Designing a minibinder against the anti-adapter protein IraM

This site on IraM, from Enterobacteriaceae, asks a binder to cover aromatic and aliphatic side chains spread over strands and a helix, while accommodating the polar groups among them. Burying the rings is generally favorable, but a polar group taken out of water needs a new partner.

Target sequence: MQWNIKNSLVCPVTGTGFSVAASAKNLKLIIWYSGDYFLSIGSVINITQNVVFINGIPGDLQVIHAFPYTENLWSTFSKNIKCPGNQNPMLLICNRRSLCKFTLCPYGARQKRLQ

Starting binder: NKRRYYMVTLYFESRQGDKVLEFETEMRLEKLSRLPSIIDRLLKALGSSFENKDEIRLKLEVKEKEE

Predicted structure:
């Protein structure tokens, strides 16, 4: 089944992502996933048994869970999952890179660490 | 073939004075042994919801189902 990513959040504390996925039938899910991966808005995914295709290419993304979408649940996640890039995707420098479990910043922000 | 699974309803409430933050969601799990890890990671993701609160309640309702 094909899903279009409508919104996304980075959770640096857990190294996971949360994304709103919508199907052609107007079904919506909140997909919670890991694997040092981030689904950008506008991505197209196809979920099979154990493989996720991202824009037609197999990815190492692991789905932790899929929640039924509600506006209240997404609003709660958006307010409480803290990453500077979630509110400012154009962030150039992230002061919290050493505390983030992502290997590379999903928003492309530079690490403040020396060296 | 029928498969057993669990529907877990998670209710979260945190309170600060008269202000209450709450949400409810459902999770479908094939194995209950996954639940502690999922809850721990979810609570870590929502960590700011626990700071400086008077009361925090987490309720889990588990129903075994067949499909």
């Amino acid at each position: 089944m094909q899903w279009n990513i409508k919104n996304s959040l980075v959770c640096p504390v857990t190294g996971t992502g949360f994304s709103v996925a919508a199907s052609a039938k107007n079904l919506k899910l909140i997909i919670w996933y890991s694997g040092d991966y981030f689904l950008s808005i506008g991505s197209v995914i196809n979920i099979t048994q154990n493989v996720v295709f991202i824009n037609g290419i197999p990815g190492d993304l692991q789905v932790i869970h899929a929640f039924p979408y509600t506006e209240n649940l997404w609003s709660t996640f958006s307010k409480n999952i803290k990453c500077p890039g979630n509110q400012n995707p154009m962030l150039l420098i992230c002061n919290r890179r050493s505390l983030c479990k992502f290997t590379l910043c999903p928003y492309g922000a530079r690490q403040k660490r020396l060296q | 073939n029928k498969r057993r699974y669990y529907m877990v309803t998670l209710y979260f409430e945190s309170r600060q004075g008269d202000k209450v933050l709450e949400f409810e969601t459902e999770m479908r799990l094939e194995k209950l042994s996954r639940l502690p890890s999922i809850i721990d990671r979810l609570l870590k993701a929502l960590g700011s919801s626990f700071e400086n609160k008077d009361e925090i309640r987490l309720k889990l309702e588990v129903k075994e189902k067949e499909e």

The 67-residue binder lays its second strand against target His65, Phe67, Leu73 and Thr76, and its first helix against target Phe18, Trp32, Ile64 and Phe77. The following loop reaches target Asn80. All structures, and all verdicts on whether binding rises, falls or holds, are computed rather than measured. Each mutant is made from the running best, initially the starting binder, and compared with it.

1. T25L, R41I and A45L together are predicted to impair binding. Originally, binder Thr25 rests on target Phe67 and Leu73, binder Arg41 on target Trp32 and Ile64, and binder Ala45 on target Phe18. The mutant cannot be placed reliably, so its contacts are unknown. Added hydrophobicity is apparently not enough, even opposite nonpolar partners.

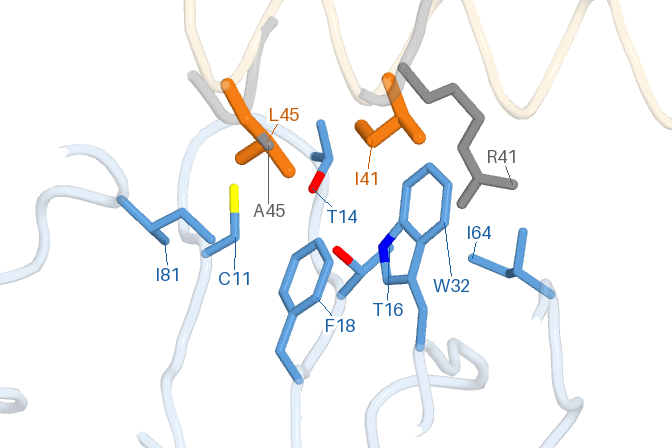
A45L and R41I on the earlier pose, with old side chains gray, new ones orange, and target residues, including Phe18, Trp32 and Ile64, blue. In every panel, a dashed line is a polar contact in that particular model; the text follows the consensus of the predictions, so the two can differ.

2. L42Q weakens predicted binding. Binder Leu42 sits on the helix against target Phe18, Trp32 and Phe77, and with glutamine no dependable pose emerges. An amide probably pays to shed its water among these rings and gets little back.

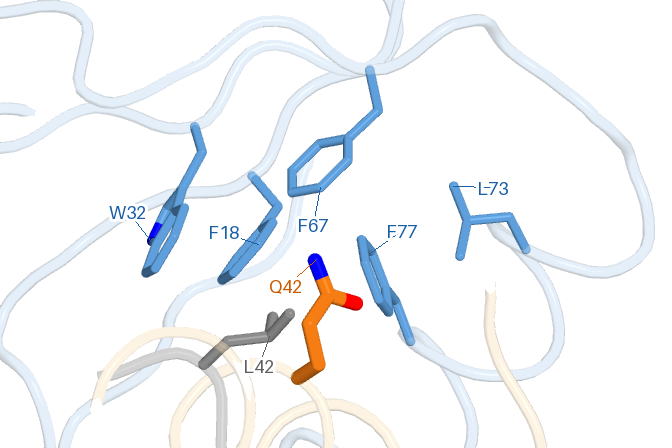
L42Q on the earlier pose, with target Phe18, Trp32 and Phe77.

3. R34H, L42W and S49N are predicted to be deleterious as a set. Binder Arg34 grazes target Ile64, and binder Ser49 hydrogen-bonds to target Asn80, but the mutant's placement is uncertain. Tryptophan may be too large for the leucine's aromatic niche, though any of the edits could contribute.

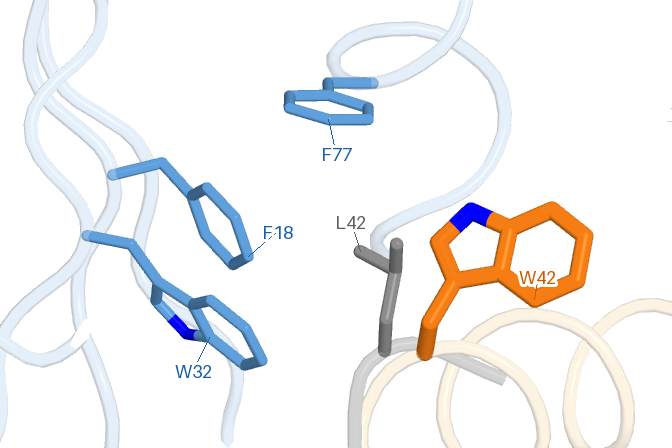
L42W overlaid on the earlier pose, beside target Phe18, Trp32 and Phe77.

4. L42I is predicted to impair binding. Isoleucine keeps leucine's size and hydrophobicity, yet the binder no longer docks convincingly. Branching nearer the backbone may spoil the fit against target Phe18, Trp32 and Phe77, suggesting that shape matters here as well as polarity.

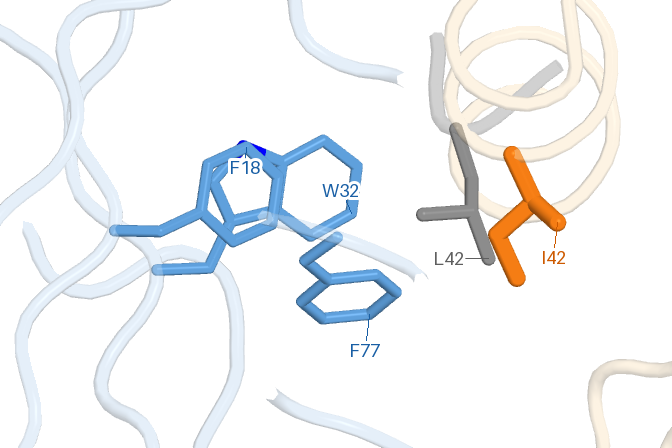
L42I on the earlier pose, among target Phe18, Trp32 and Phe77.

5. With A45E, L46Y and S48Y, predicted binding is weaker. In the running best, binder Ala45 and Leu46 meet target Phe18 and Phe77 respectively, while binder Ser48 hydrogen-bonds to the backbone of target Asn80 and touches target Lys82. No trustworthy arrangement replaces this. A carboxylate beside a phenyl ring and the bulk of the tyrosines are both plausible costs.

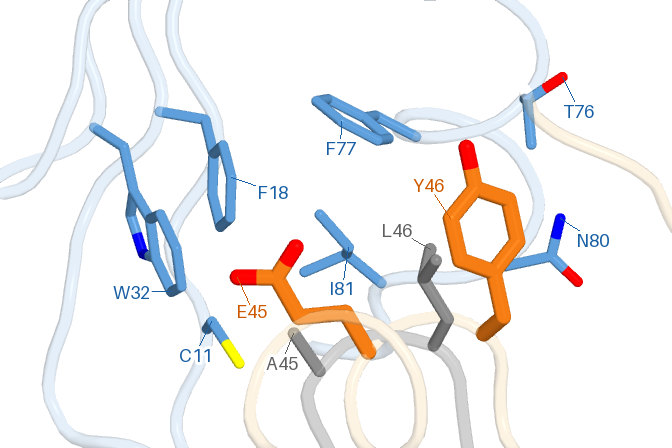
A45E and L46Y on the earlier pose, near target Phe18, Phe77 and Asn80.

6. F23I is predicted to be deleterious. Binder Phe23 extends from the second strand onto target Leu73 and Thr76. The mutant has no reliable pose, perhaps because a shorter, branched side chain cannot cover the target helix as the flat ring does.

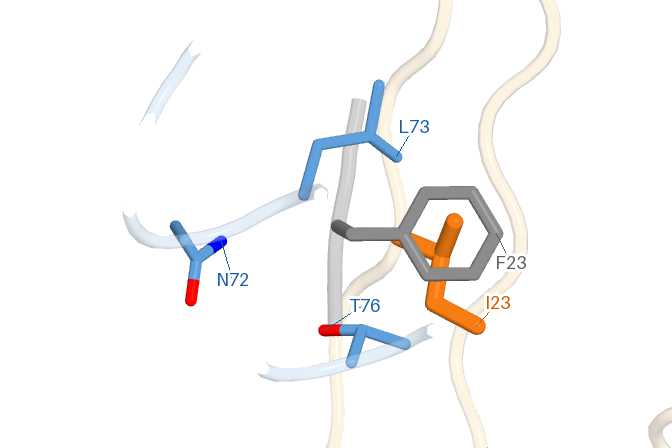
F23I on the earlier pose, facing target Asn72, Leu73 and Thr76.

7. F23L, R28E and L42Y give weaker predicted binding. Binder Arg28 only brushes target His65, so suspicion falls more naturally on losing the ring at binder position 23 or crowding position 42. With the new complex unresolved and the edits combined, that remains a guess.

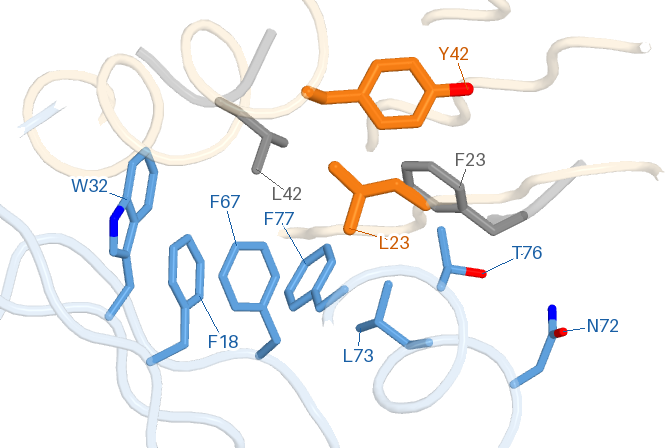
L42Y and F23L on the earlier pose, with target Phe18, Trp32, Leu73 and Phe77.

8. F23Q, I38V and L46R are predicted to impair binding. Binder Ile38 lightly touches target Trp32 and Ile64, while the other edits put an amide and a charge where nonpolar side chains met target Leu73 and Phe77. Losing that hydrophobic cover may be why the mutant finds no convincing position.

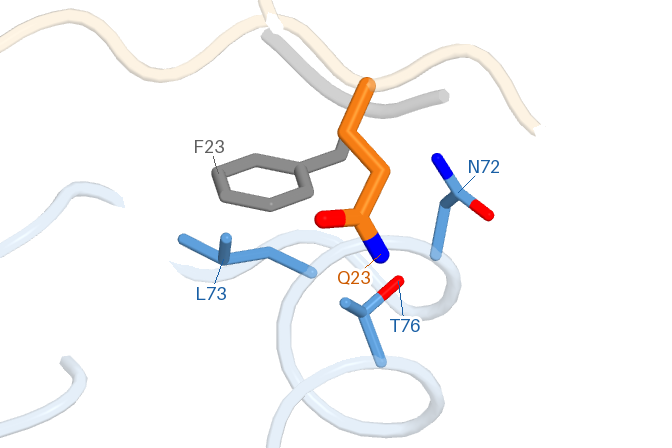
F23Q on the earlier pose, beside target Asn72, Leu73 and Thr76.

9. L46Y alone is predicted to be deleterious. Binder Leu46 lies against target Phe77, and tyrosine leaves the docking uncertain. Pairing aromatic rings can be favorable, but this spot probably lacks room for a longer, rigid side chain tipped with a hydroxyl.

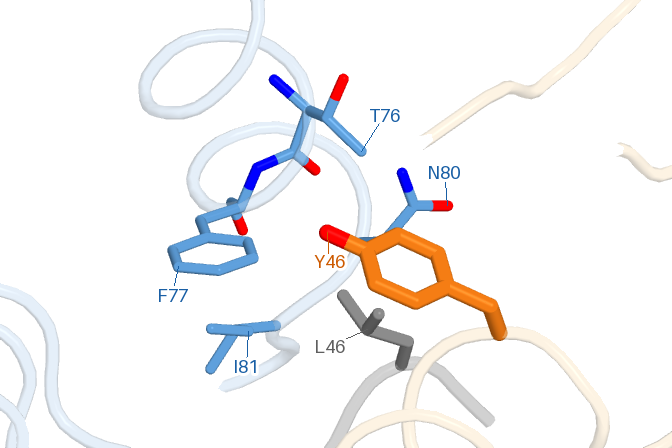
L46Y on the earlier pose, with target Thr76, Phe77, Asn80 and Ile81.

10. For A45L alone, predicted binding is weaker. The methyl of binder Ala45 meets target Phe18, whereas the leucine mutant cannot be positioned with confidence. A larger group likely holds the helix off the target, which could also contribute to the first mutant's result.

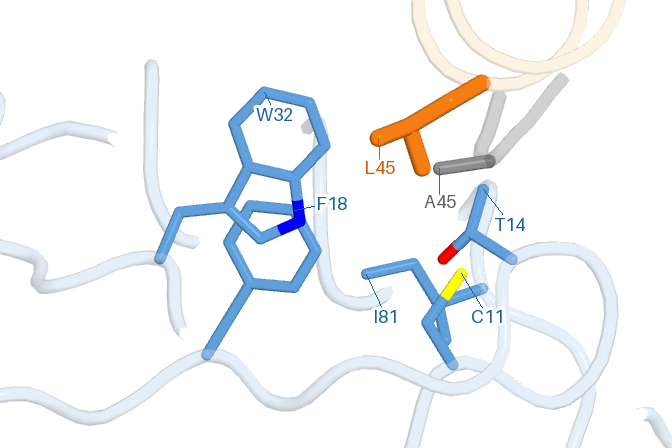
A45L with target Cys11, Thr14, Phe18, Trp32 and Ile81.

11. L42E is predicted to impair binding. Leucine's contacts with target Phe18, Trp32 and Phe77 give way to an ill-defined complex. Burying a charge there should be costly, and all the replacements so far fit the idea of a nonpolar niche shaped for leucine.

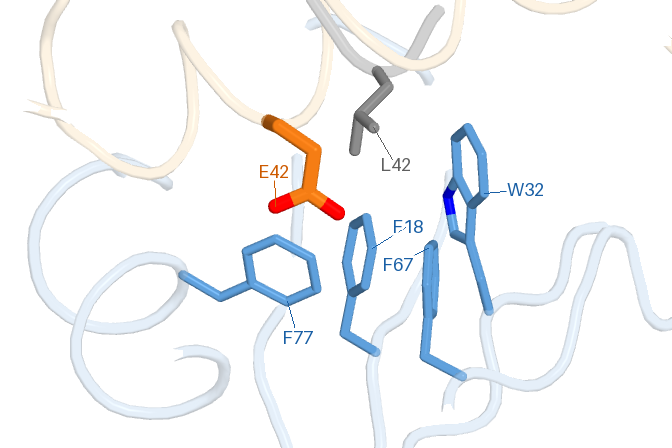
L42E on the earlier pose, among target Phe18, Trp32, Phe67 and Phe77.

12. E22G is predicted to be neutral. Binder Glu22 hardly reaches target Asn72, while the glycine makes a backbone hydrogen bond to target Thr76. Binder Leu21 and Phe23 also gain contacts with target Lys79 and Phe77 respectively. Glycine's flexibility in a strand may offset these gains, and the edit is not kept.

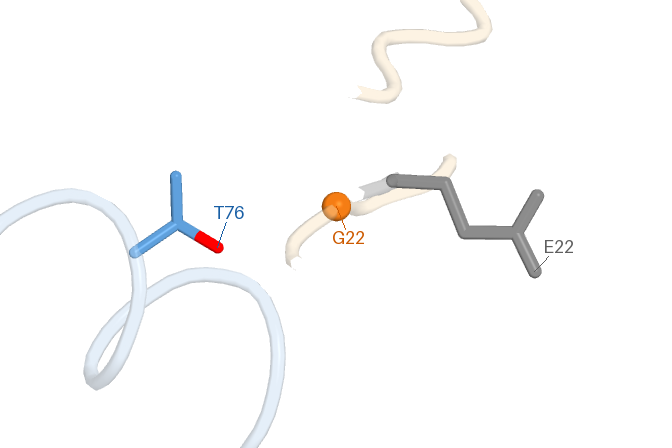
E22G with target Thr76.

13. F23Q, M27S and L46Y weaken predicted binding. Binder Met27 lies across target His65 and Phe67, which serine is probably too short to cover, though no credible pose shows this. L46Y is already unfavorable alone and the binder's Phe23 ring is also gone, so methionine's own importance stays open.

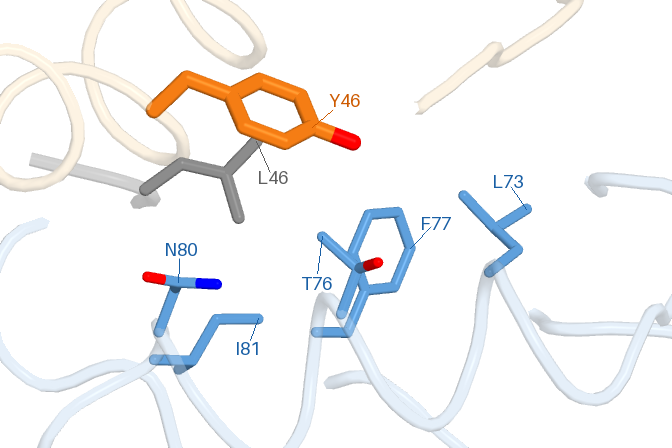
L46Y on the earlier pose, near target Leu73, Phe77 and Ile81.

14. S48M is predicted to improve binding. This loop position gives up its hydrogen bond to the backbone of target Asn80 and its contact with target Lys82, and methionine finds no lasting partner. However, binder Leu46 now reaches target Asn80 and Ile81, and binder Lys44 meets target Thr14. Releasing the loop may let the helix settle more snugly. This mutant becomes the running best.

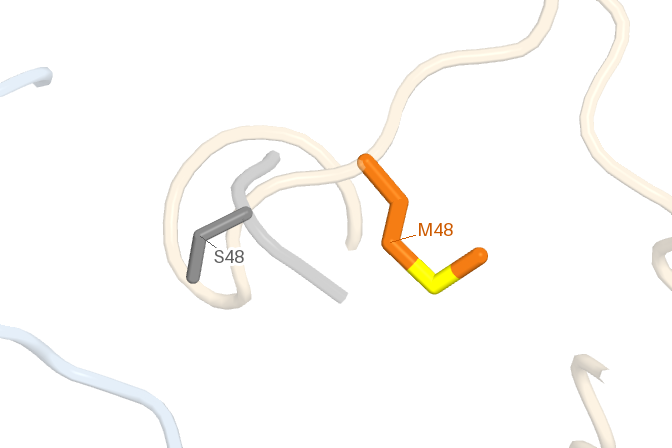
S48M, with the old binder laid onto the new pose and no target residue near enough to draw.

15. K31E makes predicted binding far stronger. Neither side chain at this helix position holds a contact with the target. Elsewhere, binder Thr25 trades target Phe67 and Leu73 for a hydrogen bond to target His65, binder Phe23 exchanges target Thr76 for Phe67, and binder Lys19 meets target Asn80. The charge reversal may act through the binder's fold or longer-range electrostatics, but the contacts do not reveal how. K31E is carried forward with S48M.

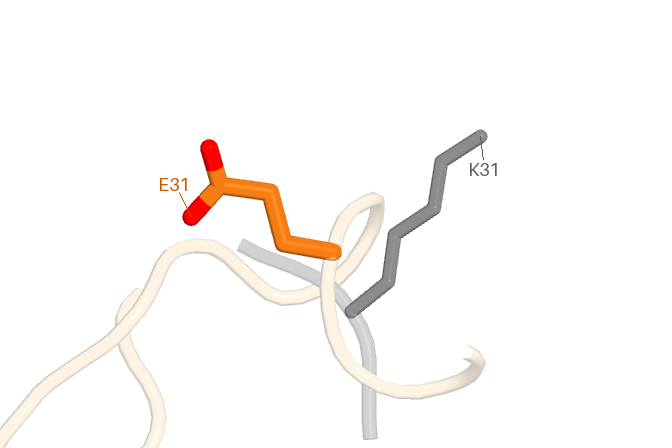
K31E, with no target residue within drawing range.

16. L21F, E24S and I38V are predicted to impair binding severely. Binder Phe21 presses on target Leu73, Thr76 and Phe77, which leucine only skimmed. Binder position 24 still grazes target Pro68, position 38 loses its faint touch on target Ile64, and binder Lys19 leaves target Asn80. The new ring might displace the strand, but the edits are not separated, and the contacts hardly explain so large a drop.

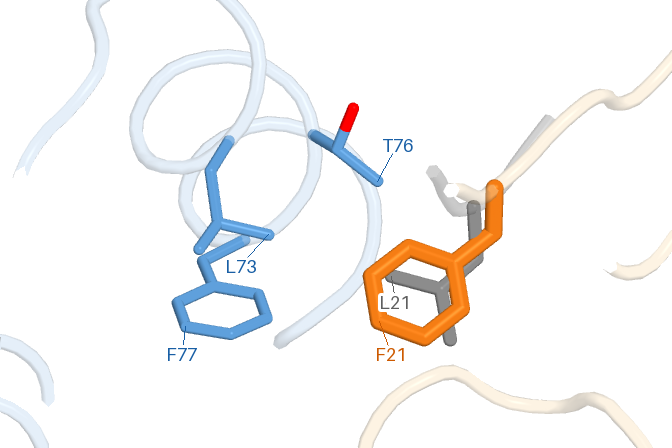
L21F against target Leu73, Thr76 and Phe77.

17. V20I leaves predicted binding about the same. Either side chain at this strand position makes only glancing contact with target Thr76, so the extra carbon seems to add little. The running best stands.

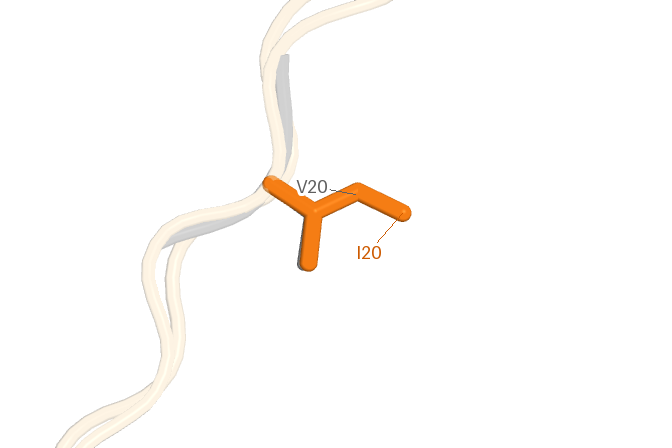
V20I, with no target residue close enough to show.

18. T25Q, R34M and K44V are predicted to be deleterious. Binder Gln25 keeps the hydrogen bond to target His65, adds one to the backbone of target Ala66 and touches target Pro68. Binder Val20 gains a backbone hydrogen bond to target Thr76, and binder Ile38 meets target His65. Against this, methionine loses the hydrogen bond that binder Arg34 now makes to the backbone of target Ile64. Valine at binder position 44 removes a like charge near target Lys101, but also most of the packing against target Val13 and Thr14. The losses may outweigh the gains, although no single edit can be blamed.

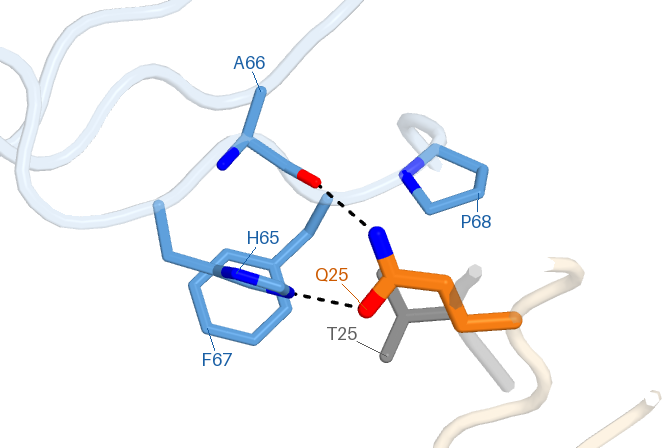
T25Q with target His65, Ala66, Phe67 and Pro68.

19. L10I, V20I and K53A together are predicted to be beneficial. Binder positions 10, in the first strand, and 53, in a loop, have no persistent target contact before or after, and position 20 still just brushes target Thr76. Since V20I alone is neutral, the other edits or the combination presumably matter, for reasons the contacts do not show. All three are kept.

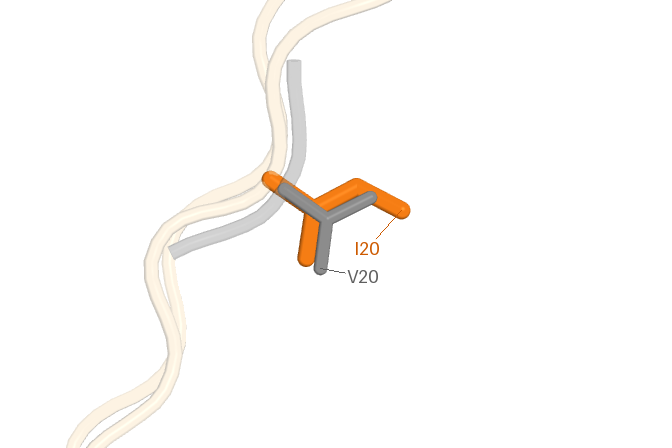
V20I in the combined mutant, with no target residue near enough to appear.

The best design overall carries L10I, V20I, K31E, S48M and K53A. Its predicted binding is far stronger than the starting binder's, and its interface is modelled with confidence.

Final binder: NKRRYYMVTIYFESRQGDKILEFETEMRLEELSRLPSIIDRLLKALGMSFENADEIRLKLEVKEKEE

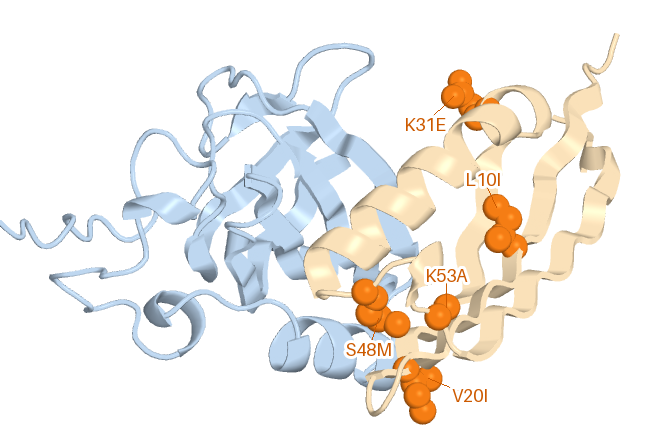
The final complex, with the target pale blue, the binder pale orange and side chains that differ from the start as orange spheres.

The predictions favor a binder that fits closely against IraM's aromatic surface. On the binder helix, that means leucine at 42 against target Phe18, Trp32, Phe67 and Phe77, a small alanine at 45 against target Phe18, and leucine at 46 against target Phe77, Asn80 and Ile81. On the binder strand, it means phenylalanine at 23 over target Phe67 and Leu73. Single edits support each of these choices.

Around that core, the favored model has hydrogen bonds from binder Thr25 to target His65 and from binder Arg34 to the backbone of target Ile64. The long side chains of binder Lys19, Arg41 and Lys44 rest on target Asn80, Trp32 and Val13 respectively. None of these surrounding positions is tested alone.

The predictions argue against polarity, charge or altered branching at binder position 42, extra bulk at 45 or 46, and loss of the ring at 23. They favor keeping that core intact and editing positions outside direct contact, as with Glu31 and Met48 in the binder, and they show that added contacts alone do not guarantee stronger computed binding.